A nanobody against a like-Sm core domain

A lysine beside a patch of valines and leucines is the landmark of this site on the like-Sm ribonucleoprotein core from Thermoprotei. Every structure here, and every gain or loss in binding, is a computational estimate rather than a measurement.

Target sequence: MARGQEKGKLNLENPLKYLRAAVDNVVLVRLKDGNEYVGKLVFTDNTMNLILDDCTELSPETGEPVAKYGRIMIRGSYVLFISLDYHKVMK

Starting nanobody: QVQLVESGGGLVQAGGSLRLSCAASGFSGPPYIIAWYRQAPGKEREWVAAIITVIGEKKYADSVKGRFTISRDNAKNTVYLQMNSLKPEDTAVYYCYVDSSDDYWGQGTQVTVSA

In silico complex, binder last:
Amino acid sequence: MARGQEKGKLNLENPLKYLRAAVDNVVLVRLKDGNEYVGKLVFTDNTMNLILDDCTELSPETGEPVAKYGRIMIRGSYVLFISLDYHKVMK
Amino acid sequence: QVQLVESGGGLVQAGGSLRLSCAASGFSGPPYIIAWYRQAPGKEREWVAAIITVIGEKKYADSVKGRFTISRDNAKNTVYLQMNSLKPEDTAVYYCYVDSSDDYWGQGTQVTVSA
């Protein structure tokens, strides 16, 4: 909800706007292979390529934190979804 | 100085309950993941539960699903692990873990479940 609509509603007209608003915030990224990554979003582009800092990989089988990376790039074509902190991107 | 201090461990009979607390202080940035791990003598450290802070999503190891609940009180900078229906195999030292720009471990609290 980017423009002060009813509380709790998202404006879905421009979803890349919400992703760009999440830069410098923590995000969760689920890939099509089931792996999840949690880290600080530092870059995104129009094809949803992402660079994450301080990234932690979660096991697709157990959900367990299994590895930590300093900075990684994720190709947009592998992304299934990205979870954002709704309240931080809808200011 | 970053500190994680666990408390609430003890001796309990099988079927009983305990609530562990982890008080966090000295962090300069927000946590990304907050988790509990445990380690029984002679065994590898085992992940128990986590909160993904960005959306509040909670994840649990299969061995504890339905019995343990992780929660967080942001006002107190404290994370909890409510442990119900405890079994002797839950006996371990429980460690609080916080992942942010770096990762941090607490010193652990002993939980002992007697038959």

Numbering runs sequentially along each chain, without an antibody scheme. Mutated residues always belong to the nanobody. Each mutant was built from and compared with the current lead, initially the starting design.

1. Y32R/S101A changed Tyr32 in CDR1, which rested on the target's Val26, Gly39 and Asp54, and Ser101 in CDR3, which grazed its Asp54 and Lys68. The target was predicted to be bound worse. No reliable complex emerged; arginine may be a poor substitute for a flat ring here.

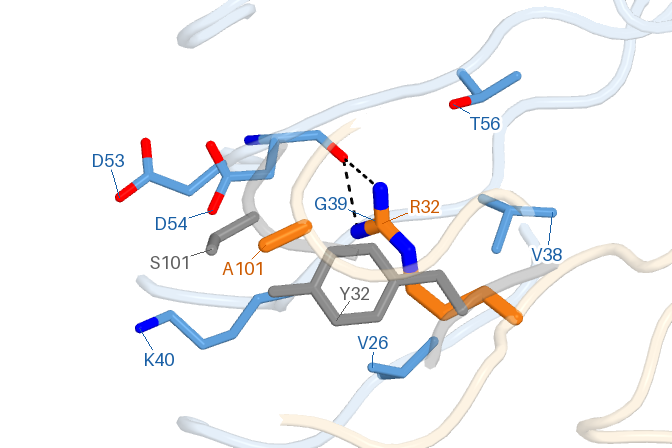
Y32R/S101A near the target's Val26, Gly39 and Asp54, with old side chains gray, new ones orange and target residues blue. Here and below, any dashes link polar atoms that lie close in one sampled model; a bond that most other predictions lack is treated as absent in the text.

2. Y32W/S101L put larger, hydrophobic side chains at the same two positions. This hurt predicted binding. The placement was again uncertain, so even another aromatic ring may not fit, although the leucine could equally have been responsible.

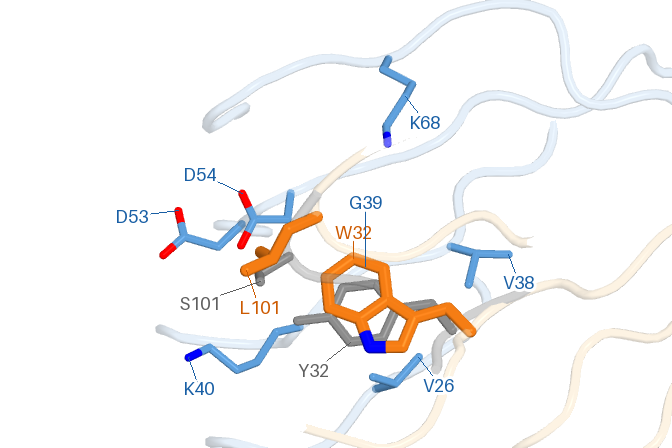
Y32W/S101L beside the target's Val26, Asp54 and Lys68.

3. V54L/S101N/D102A altered Val54 in CDR2, which lay against the target's Val26, Val27 and Asp85, along with Ser101 and Asp102, both brushing its Lys68. Modelled binding weakened. With no trustworthy pose, crowding by the longer leucine was only a guess.

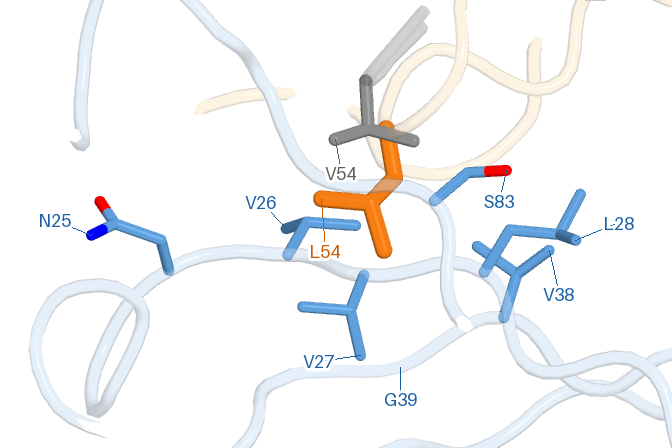
V54L, overlaid on the lead's pose, near the target's Val26, Val27 and Leu28.

4. S100T/S101P replaced Ser100, which made a backbone hydrogen bond with the target's Lys68, and its loosely engaged neighbor Ser101. Predicted affinity came out higher, making this the current lead. Thr100 had no lasting contact, but Pro101 took over the backbone bond and settled against the target's Asp54, while the nanobody's Ile55 reached the target's Leu28. Proline restricts backbone motion and may have steadied the loop.

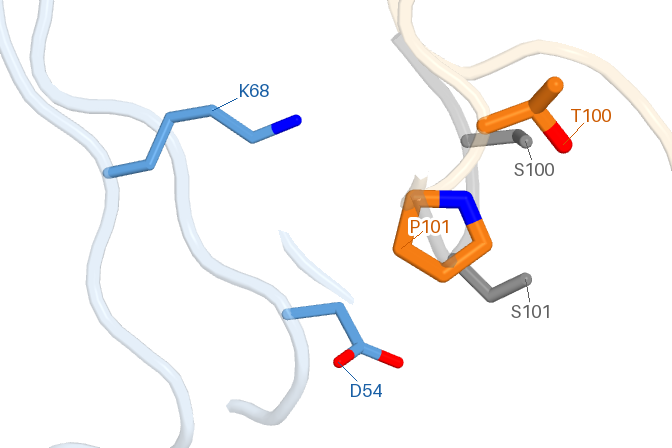
S100T/S101P with the target's Asp54 and Lys68.

5. V54I/K59Q/P101Q changed Val54, on the target's Val26; Lys59 in CDR2, salt-bridged to its Glu36 and touching Gly63; and the new proline. In modelled binding, this was a large step backward. No dependable pose remained, perhaps because a charge pair and a loop restraint went together.

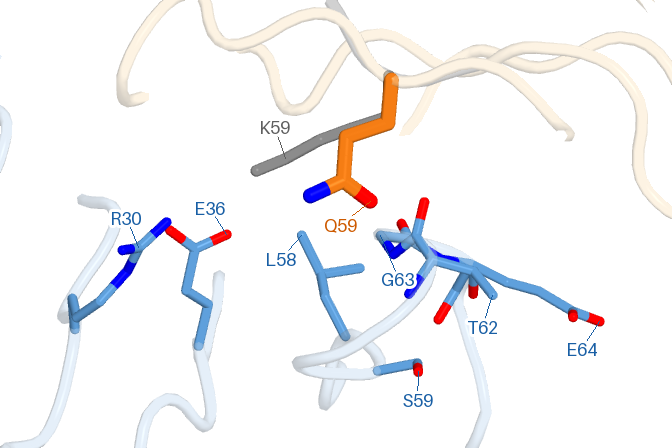
K59Q, overlaid on the lead's pose, near the target's Glu36 and Gly63.

6. Y32V/D99G/P101I replaced Tyr32, Pro101 and CDR3's Asp99, which hydrogen-bonded to the target's Thr56 and formed a salt bridge with its Lys68. The target was expected to be bound far worse. The binding mode was unresolved; adding glycine while removing proline may have loosened CDR3.

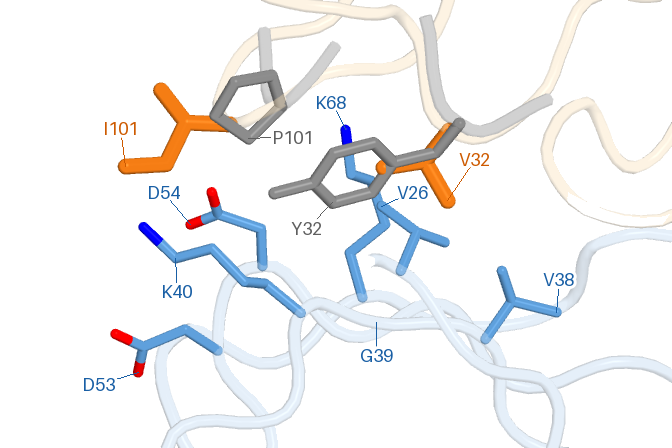
Y32V/P101I beside the target's Val26, Asp54 and Lys68.

7. Y32E/I33Y/K59L changed Tyr32, Lys59 and CDR1's Ile33, which sat against the target's Val38 and Thr56. Predicted binding suffered badly, and no convincing complex formed. Glutamate would plausibly be unwelcome between the target's greasy Val26 and acidic Asp54.

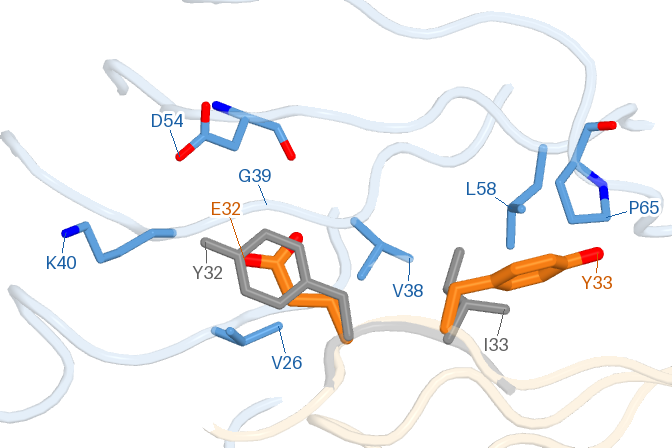
Y32E/I33Y, overlaid on the lead's pose, near the target's Val26, Val38 and Asp54.

8. P31I/I55N exchanged Pro31 in CDR1, which had no steady contact, and Ile55 in CDR2, which lay on the target's Leu28, Ser83 and Leu84. Modelled binding improved greatly, and this became the current lead. Asn55 hydrogen-bonded to the target's Ser83, while Ile31 only skimmed its Val26. The nanobody's Tyr32 gained the target's Val38, and its Val54 gained Val27 and Leu28. An amide suits a serine hydroxyl and may have helped seat the loop, though neither mutation was tested alone.

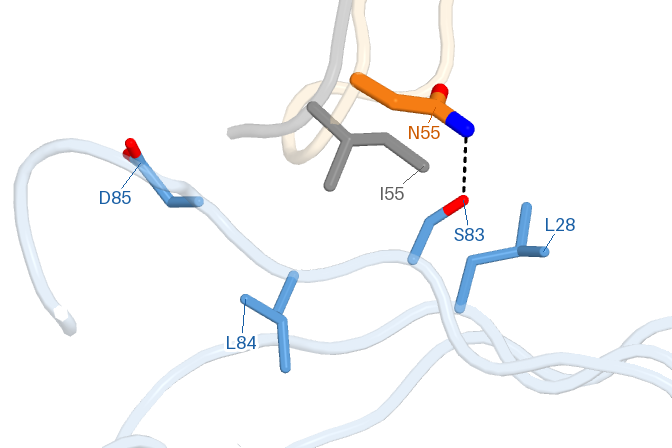
I55N with the target's Leu28, Ser83 and Leu84.

9. V54I/K59S enlarged Val54, now nestled among the target's Val26, Val27, Leu28, Leu84 and Asp85, and shortened Lys59, still paired with its Glu36. Predicted affinity fell sharply, leaving no credible pose. Either the extra carbon or the missing charge could have been the cause.

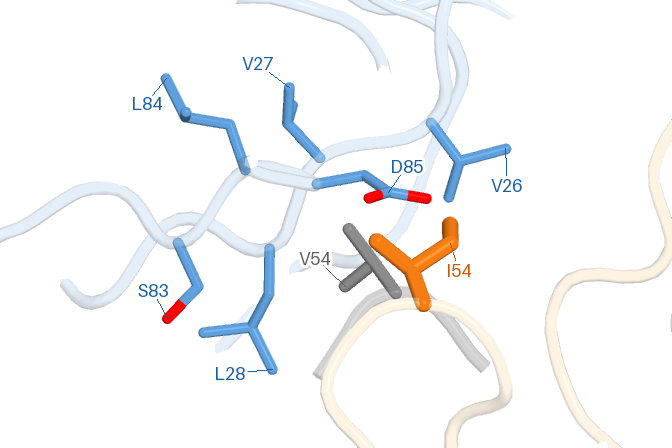
V54I, overlaid on the lead's pose, among the target's Val26, Leu28 and Leu84.

10. K59Y/D99Y/P101Y put tyrosines in place of Lys59 and Asp99, both in salt bridges, and Pro101, which rested on the target's Asp54. By prediction, this was a major setback. The nanobody could not be placed reliably, possibly because the rings were too bulky to accommodate.

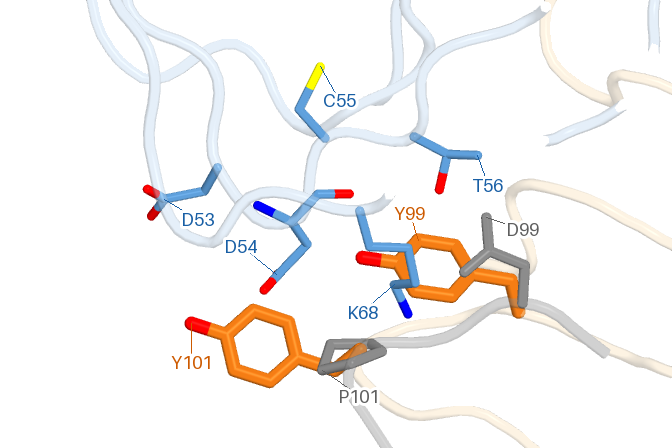
D99Y/P101Y, overlaid on the lead's pose, near the target's Asp54, Thr56 and Lys68.

11. P30L/I52E/K59S changed Lys59, CDR1's Pro30, just touching the target's Val26, and CDR2's Ile52, which covered its Leu28, Val38 and Leu58. Binding was expected to be much worse, and the pose was uncertain. Burying glutamate against that hydrophobic patch would probably be costly.

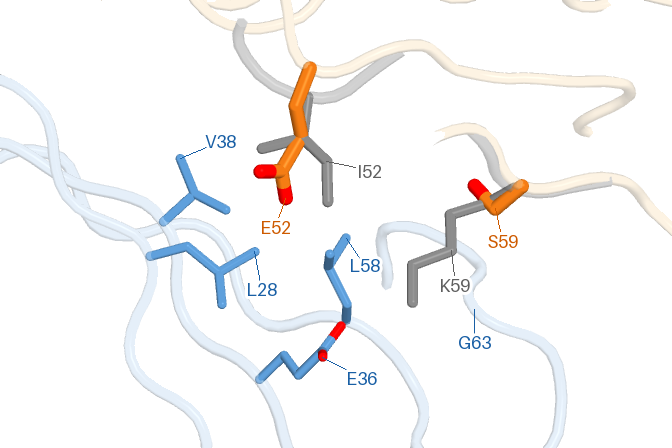
I52E/K59S, overlaid on the lead's pose, near the target's Leu28, Glu36 and Val38.

12. K59N/D99W replaced the partners of the target's Glu36 and Lys68 with neutral residues. This hurt computed binding severely. No reliable complex was found, so lost charges and tryptophan's bulk could not be told apart.

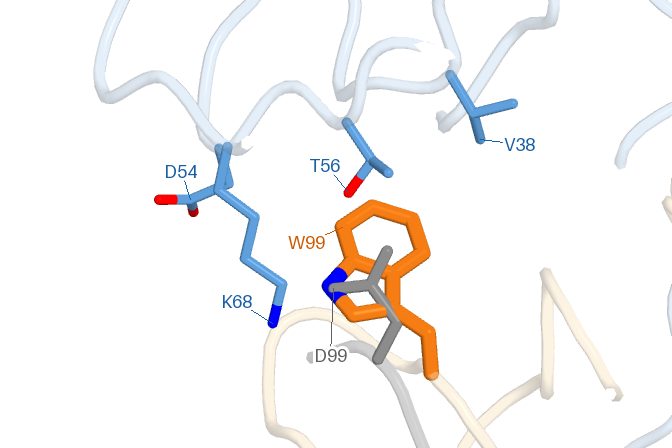
D99W beside the target's Thr56 and Lys68.

13. G56D/D99L changed Gly56 in CDR2, which had no regular contact, and Asp99, still bonded to the target's Thr56 and Lys68. Modelled binding weakened. Asp56 found no partner, and Leu99 traded the polar bonds for contact with the target's Thr56 and Pro65. The nanobody's Tyr32 and Tyr37 gained hydrogen bonds, while its Tyr32, Ile33 and Trp47 lost some packing. These mixed changes did not single out a cause.

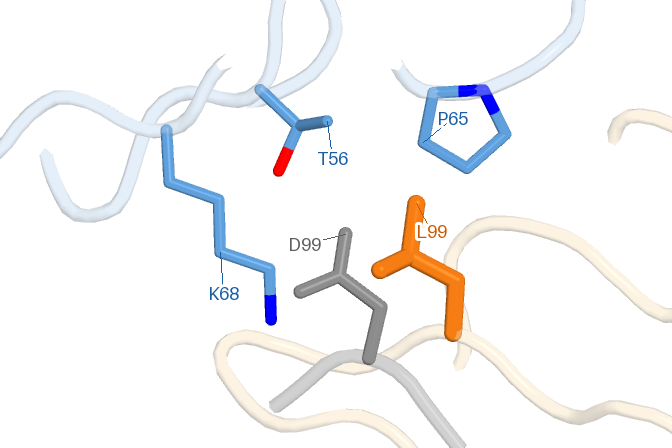
D99L with the target's Thr56, Pro65 and Lys68.

14. V54F/D99M put a ring in Val54's snug spot by the target's Val26 and Leu28, and methionine in place of the salt-bridging Asp99. Predicted affinity was much lower, with no dependable pose. Every larger residue tried at position 54 had accompanied a loss, suggesting limited room.

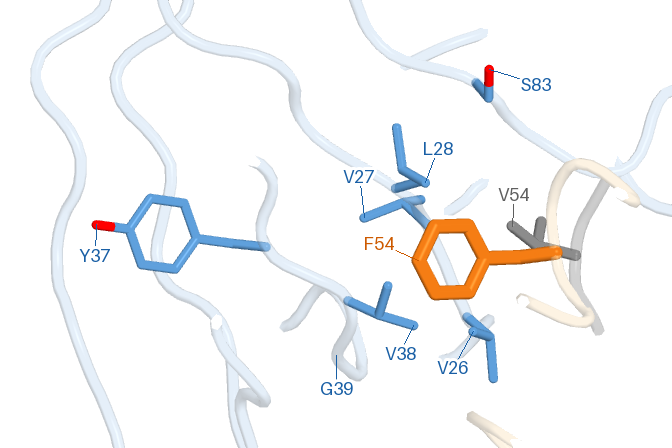
V54F, overlaid on the lead's pose, near the target's Val26, Val27 and Leu28.

15. Y32Q/Y97F/D99S altered Asp99; Tyr97 in CDR3, which grazed the target's Lys68; and Tyr32, which spanned its Val26, Val38, Gly39 and Lys40 and hydrogen-bonded to Asp54. In modelled binding, this was a long step back. Gln32 kept both valines and bonded to the target's Thr56 and Asp54 backbone, Ser99 bonded to its Lys68, and Phe97 made no steady contact. The new hydrogen bonds apparently could not offset the lost ring coverage and salt bridge.

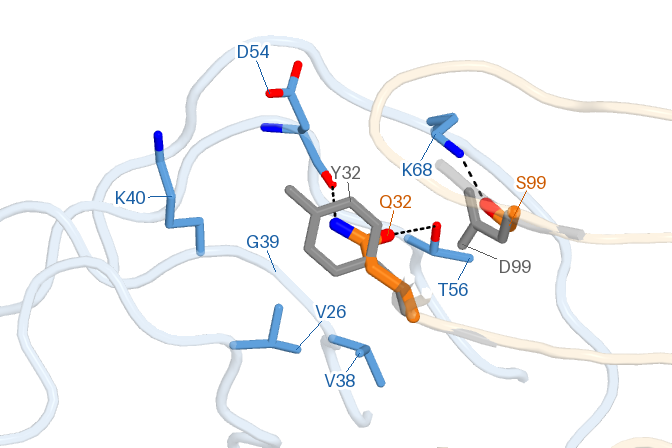
Y32Q/D99S with the target's Val26, Asp54, Thr56 and Lys68.

16. I33V/I34L/D99L trimmed Ile33, on the target's Val38 and Thr56, swapped the noncontacting Ile34, and again replaced Asp99, partner of its Thr56 and Lys68. The target was predicted to be bound better, giving a new current lead. Val33 met the target's Leu58, Leu99 met its Pro65, and Leu34 stayed out of contact. The nanobody's Tyr32 shifted onto the target's Thr56 and bonded to its Asp54 backbone. Since D99L also appeared in mutant 13, its value seemed to depend on context; the smaller valine may have let the surfaces settle together.

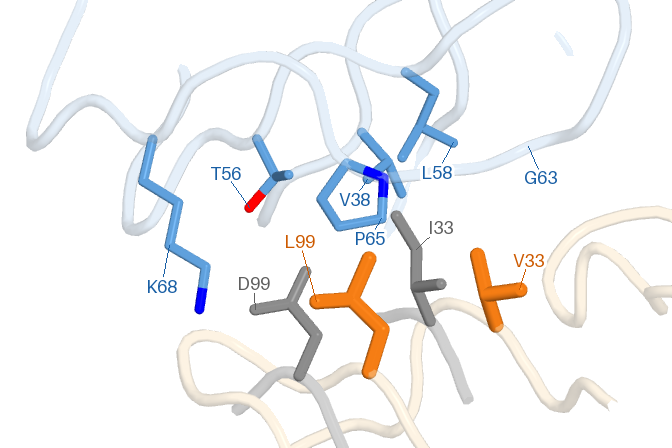
I33V/D99L near the target's Thr56, Leu58 and Pro65.

17. Y32V/D103E shrank Tyr32, now lying across the target's Val26, Val38, Gly39 and Thr56, and lengthened Asp103 in CDR3, salt-bridged to its Lys68. Predicted binding was badly hurt, and no convincing pose survived. Glutamate kept the charge, making the lost ring the likelier cause, though the change in reach could also matter.

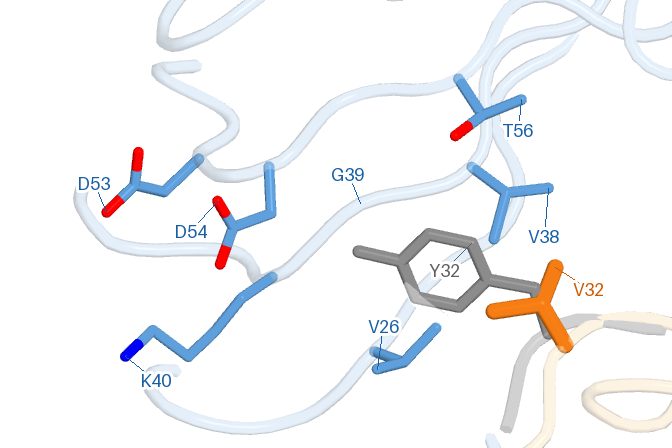
Y32V beside the target's Val26, Val38 and Gly39.

The best design overall was mutant 16, carrying P31I/I33V/I34L/I55N/D99L/S100T/S101P. It had a confidently modelled interface and was predicted to bind far better than the start.

Final nanobody: QVQLVESGGGLVQAGGSLRLSCAASGFSGPIYVLAWYRQAPGKEREWVAAIITVNGEKKYADSVKGRFTISRDNAKNTVYLQMNSLKPEDTAVYYCYVLTPDDYWGQGTQVTVSA

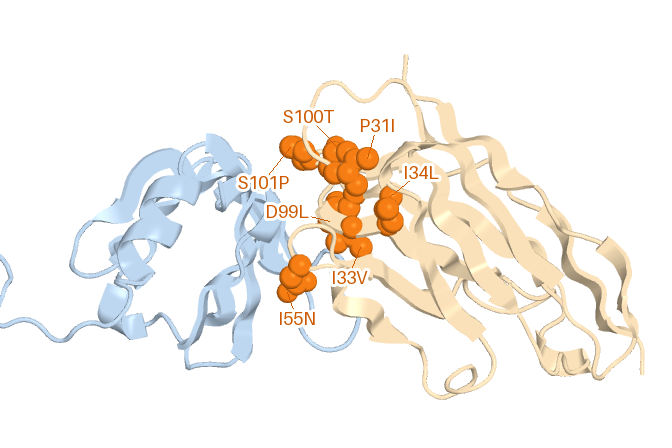
The whole final complex, with the target pale blue, the nanobody pale orange and side chains that differ from the start as orange spheres.

For this target, the predictions favored a nanobody with tyrosine at 32, covering the target's Val26, Val38 and Gly39, and a compact valine at 54, against its Val26, Val27 and Leu84. They favored asparagine at 55 for the target's Ser83, and valine at 33 with leucine at 99 for its Leu58 and Pro65. The target's Lys68 was held by the backbone of the nanobody's Pro101 and the charge of its Asp103. Framework Tyr37 and Trp47 joined the nanobody's Lys59 along the target loop from Pro60 to Glu64, with Lys59 finally bonding to the Pro60 backbone rather than Glu36.

Because mutations always came in groups, these preferences are inferences. The predictions argued against replacing the nanobody's Tyr32, Lys59 or Pro101, enlarging its Val54, or pointing acidic side chains at the target's hydrophobic patch.